Side-chain substitutions in a minibinder for an anti-sigma factor antagonist

The starting design is an 88-residue helical minibinder that rests its first and third helices against an anti-sigma factor antagonist from Micromonosporaceae. All structures and binding effects described here come from computation, and none has been measured.

Target sequence: MTQQMLTVTTRHVAARVAVLAAAGELDHDSRAVLADAAEAALHGGHDRLVIDLTELGFCDSGGLALFVDLHRRTTAGTGQVHLAGLQPPVAVVLHAANLDRILPLHPTVEEAVRAATPTG

Starting binder sequence: MSRRRREEEEIRRVLRRFTRSFIRELRRLKSGPEDDYIDDAIEALREALENGDYEYILKVLAAYFYALQNGMDVDEGLEELMDEILNQ

On binder helix 1, I11, V14 and L15 cover the target's P89 and V92, F18 lies against target residues 59–61, L64 and V93, and R17, S21 and E25 make polar contacts. On helix 3, F65 occupies a largely nonpolar patch that includes the target's L64, A97 and L99. Each mutant alters the binder and is compared with the baseline, the best design so far.

V14I makes predicted binding about the same. The added methyl group extends this helix 1 residue from the target's P89 to V92, without evident benefit.

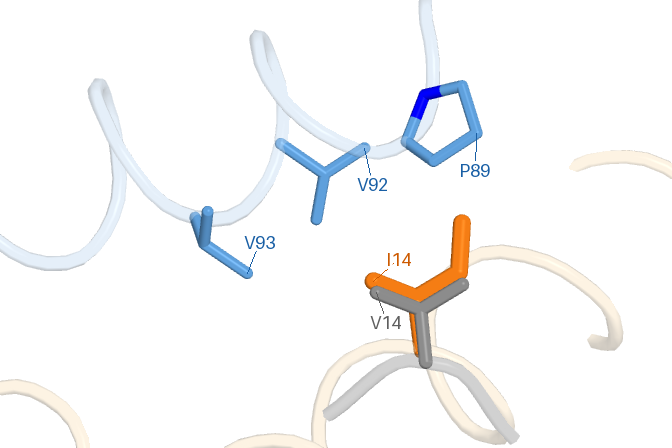
V14I beside target P89, V92 and V93, with the old side chain gray, the new one orange and target residues blue. These views use one predicted model apiece and draw its polar contacts as dashes; the text goes by what most predictions agree on, which may be fewer bonds.

With R17N, predicted affinity declines sharply from the baseline. Arginine forms a salt bridge with the target's E25 and lies against its F58. Asparagine, short and neutral, keeps neither contact, and the binder's S21 loses its hydrogen bond to target D60. Both reach and charge probably matter here.

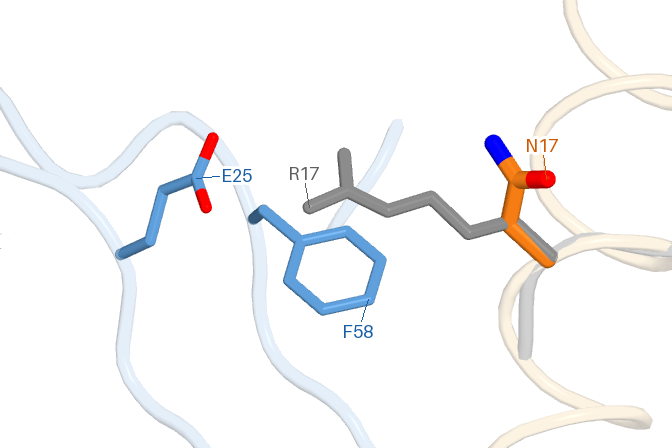
R17N with target E25 and F58.

The N70E mutant is thought to be about as able to bind as the baseline. Both side chains on helix 3 only graze the target's R72, so the new charge gains no salt bridge.

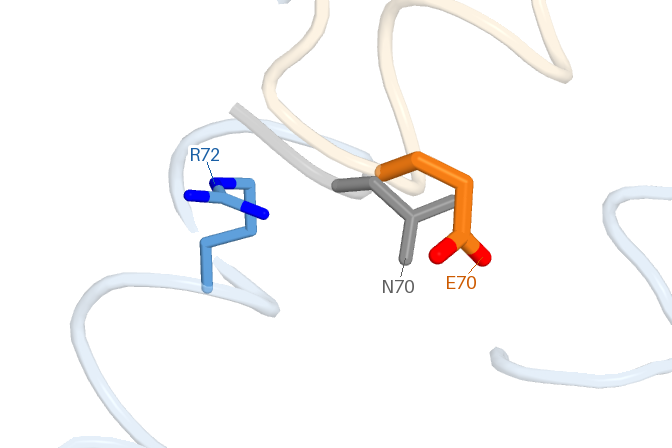
N70E with target R72.

Overall, F22Y is predicted to bind much more weakly. Phenylalanine on helix 1 rests on the target's S61, whereas tyrosine scarcely reaches it. The added hydroxyl may be hard to accommodate, but this small contact change does not explain so large a loss.

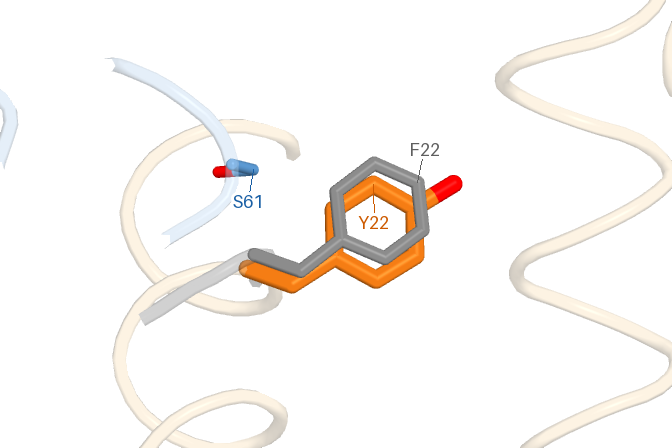
F22Y with target S61.

On assessment, F65Y is expected to perform like the baseline. The ring keeps most of its packing and adds a hydrogen bond to the backbone of target S61. Lost contacts with target V68, and the broken hydrogen bond from binder S21 to target D60, may offset that gain.

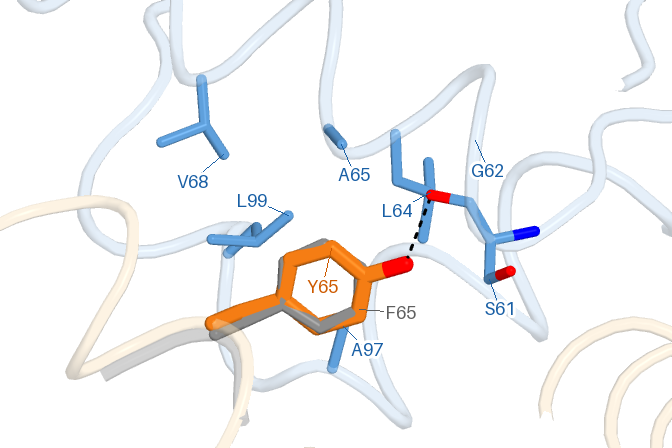
F65Y among target S61, L64, A65, A97 and L99.

With E10F and V74E together, predicted engagement with the target intensifies. Neither original residue has a stable contact. F10 now lies over the target's P88, P89 and V92, a nonpolar surface suited to an aromatic ring, while E74 on helix 4 pairs with target R31 and touches A65. Either or both could be responsible, and both enter the baseline.

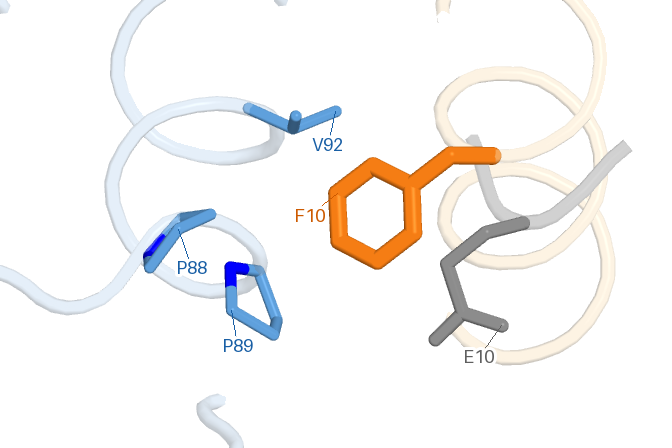
E10F with target P88, P89 and V92.

Combining F10V and N70F makes predicted binding far weaker. Valine no longer reaches the target's proline patch, and F70, like asparagine, only brushes target R72. The binder's E74 also loses its salt bridge and packing, so both recently gained sets of contacts disappear, which plausibly explains the loss.

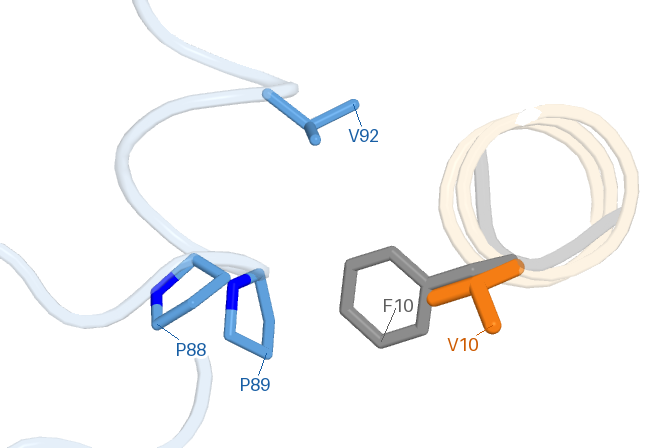
F10V with target P88, P89 and V92.

For E25N, computed affinity improves on the baseline. The binder's glutamate only packs against target H28; asparagine retains that contact and hydrogen-bonds to target D60 and S61. A neutral amide, able to donate as well as accept hydrogen bonds, probably suits the neighbourhood of acidic D60 better. N25 is carried forward.

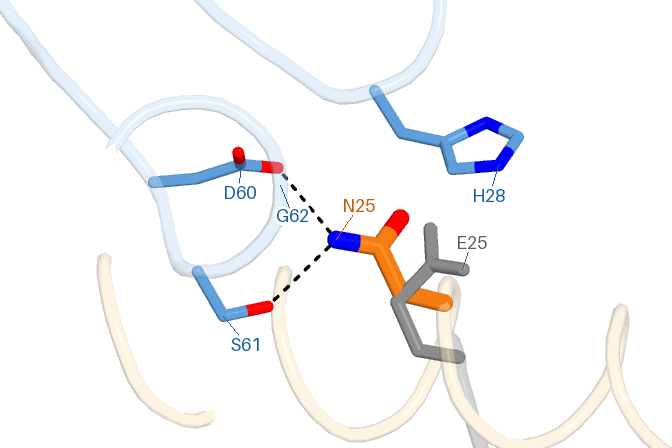
E25N with target H28, D60 and S61.

S21Y is thought to leave the binder's ability to bind essentially unchanged. Tyrosine gives up serine's hydrogen bond to target D60 but packs against both D60 and F58, apparently an even exchange.

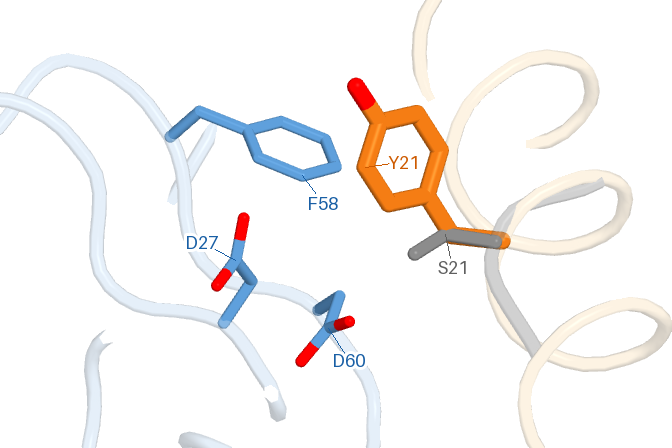
S21Y with target D27, F58 and D60.

Taken together, A62K and Q69I are predicted to bind much as the baseline does. On helix 3, lysine packs against the target's A96, A97 and N98, which alanine hardly meets. Isoleucine adds target V68 to the existing contacts with L99, I102 and R72. The extra packing brings no apparent advantage.

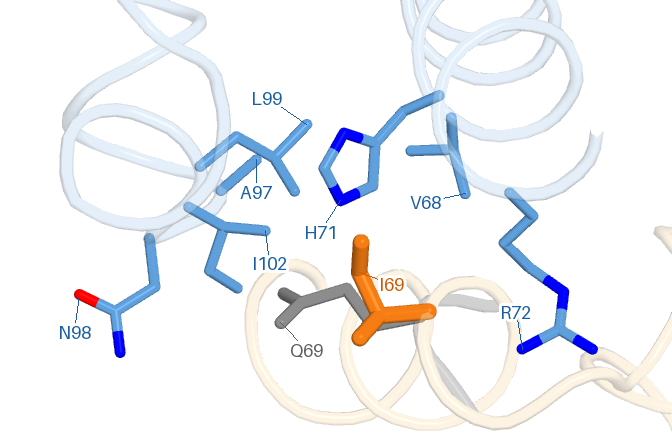
Q69I with target V68, R72, L99 and I102.

The mutant carrying F22N and E74W is predicted to underperform the baseline by a wide margin. N22 gains hydrogen bonds to target S61, but binder N25 loses its own. Tryptophan trades the R31 salt bridge and A65 contact for packing on that same target serine. The lost charge pair and disturbed polar network may both contribute.

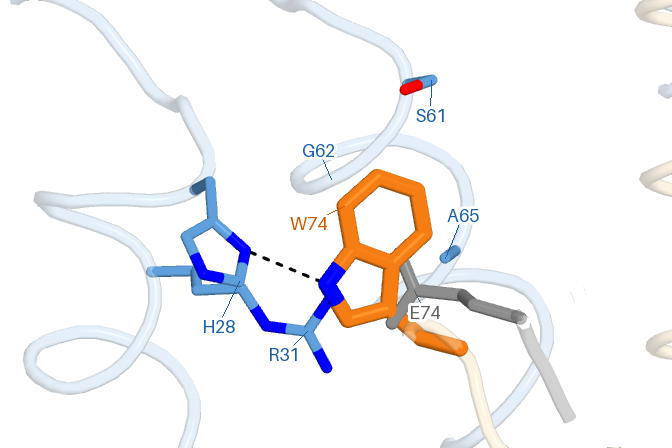
E74W with target H28, R31, S61 and A65.

With V14L and L15V, modelled engagement fades. L14 adds the target's F58 and V93 to its contacts, while V15 loses leucine's marginal hold on V92 and A96. Binder L58 also leaves target A96. The wider reach of L14 may come at the expense of neighbouring packing, though the substitutions cannot be separated.

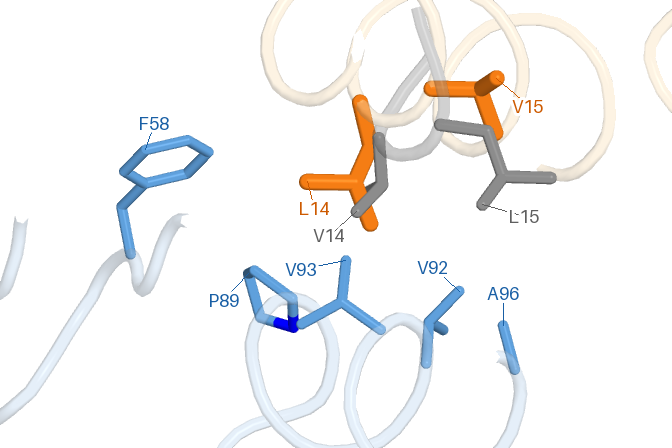
V14L and L15V with target F58, P89, V92, V93 and A96.

V14I, now on the baseline containing F10, N25 and E74, makes no appreciable difference to predicted binding. Valine already touches both target P89 and V92 here, and isoleucine does the same.

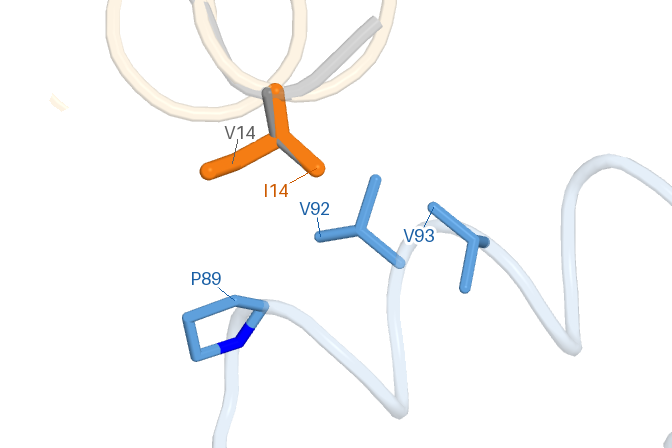
V14I with target P89, V92 and V93.

For F10I with N25D, predicted affinity falls below the baseline. Isoleucine loses the target's proline patch, as valine did. Aspartate keeps the hydrogen bond to target S61 but loses H28 and D60, as might be expected when two carboxylates are brought together. Either change could account for the decline.

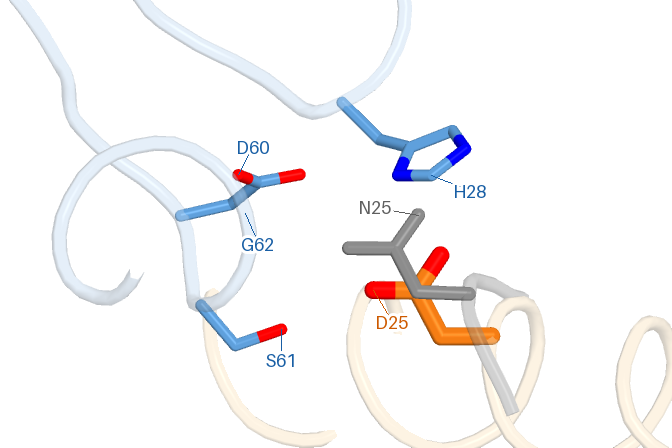
N25D with target H28, D60 and S61.

F18Q is thought to leave the binder far less able to bind. Glutamine hydrogen-bonds to the backbone of target C59 and still touches V93, but abandons the ring's packing on D60, S61 and L64. One polar bond seems a poor replacement for a large hydrophobic group at the centre of the site.

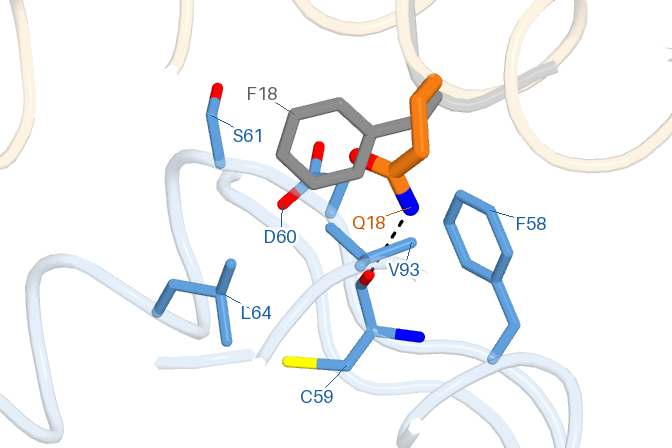
F18Q with target C59, D60, S61, L64 and V93.

On balance, the mutant with V14L and E74D is expected to bind more weakly. L14 again adds target F58 and V93, while binder I11 loses target V92. Aspartate keeps glutamate's charge but is one methylene shorter, apparently too short to hold target R31 or A65.

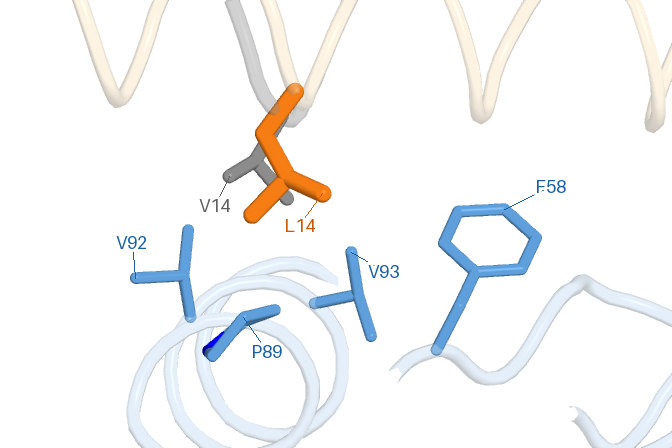
V14L with target F58, P89, V92 and V93.

Assessed together, F22M and N70E are predicted to outperform the baseline. Methionine has less contact with target S61 than phenylalanine, and E70 has no stable partner. Elsewhere, binder Y64 now packs on S61 and hydrogen-bonds to its backbone, and binder S21 gains target F58, although a few other contacts lapse. Flexible methionine may make room for Y64. The earlier neutral result for N70E fits this reading, but comes from a different baseline. Both substitutions are retained.

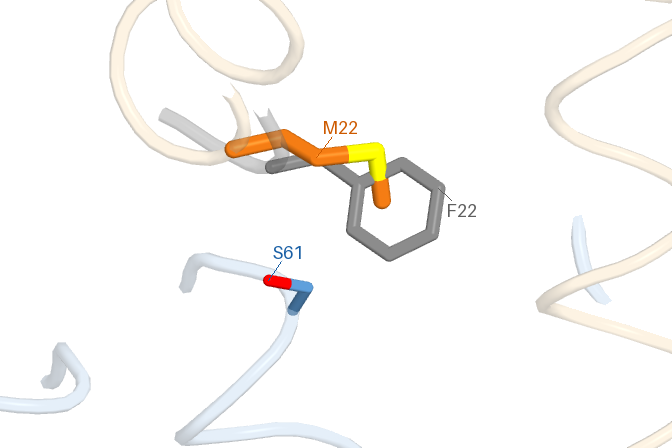
F22M with target S61.

With N51E and L61I, engagement in the model weakens. Position 51, on helix 2, lacks stable target contacts in either form. I61, on helix 3, gains the target's A96 and A97 where leucine had no steady partner, but binder Y64 loses target S61 and binder S21 loses target F58.

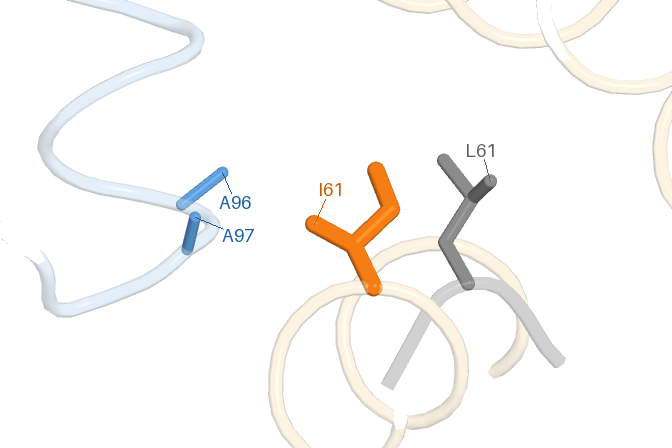
L61I with target A96 and A97.

L61I alone makes predicted binding weaker, so N51E is not needed for a decline. The same alanine contacts appear, and the same Y64 and S21 contacts vanish. The branched side chain may shift how helix 3 sits, sacrificing more useful interactions than it adds.

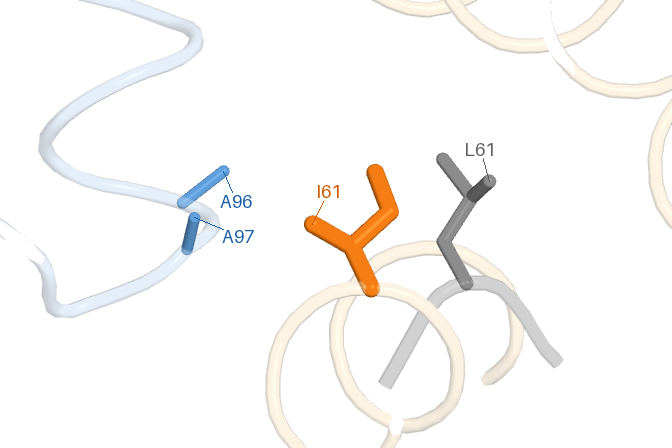
L61I alone with target A96 and A97.

The best design overall carries E10F, F22M, E25N, N70E and V74E. It has a confidently modelled interface and is predicted to bind far better than the starting design.

Final binder sequence: MSRRRREEEFIRRVLRRFTRSMIRNLRRLKSGPEDDYIDDAIEALREALENGDYEYILKVLAAYFYALQEGMDEDEGLEELMDEILNQ

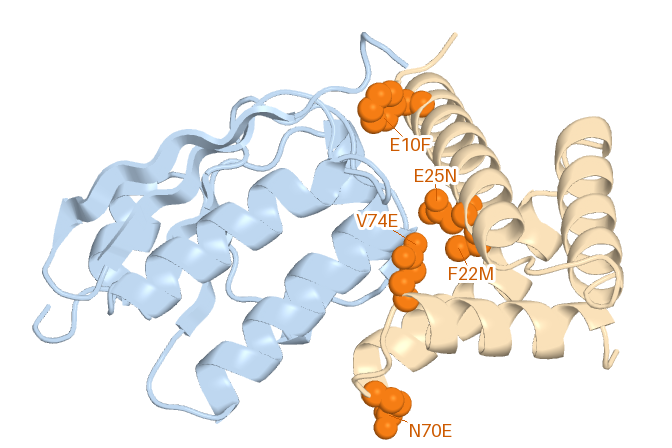
The final complex, with the target pale blue, the binder pale orange and side chains that differ from the start as orange spheres.

The predictions favor a binder that covers this target's nonpolar patches and matches the polar groups beside them. The clearest requirements are phenylalanine at binder position 18, against target L64 and V93, and arginine at 17, paired with target E25. Asparagine at 25 suits target D60 and S61 better than an acid appears to. Combined substitutions support phenylalanine at 10 over the target's prolines, glutamate at 74 reaching target R31, and methionine at 22, with binder Y64 against target S61. Position 65 accepts either phenylalanine or tyrosine, 21 either serine or tyrosine, and 14 either valine or isoleucine.

The predictions disfavor asparagine at binder position 17, glutamine at 18, tyrosine at 22 and isoleucine at 61. Less certainly, because they appear only in pairs, they also disfavor smaller side chains at 10, leucine at 14, asparagine at 22, and aspartate or tryptophan at 74. Additional contacts are not enough in themselves, and are best sought where they leave the existing interface in place.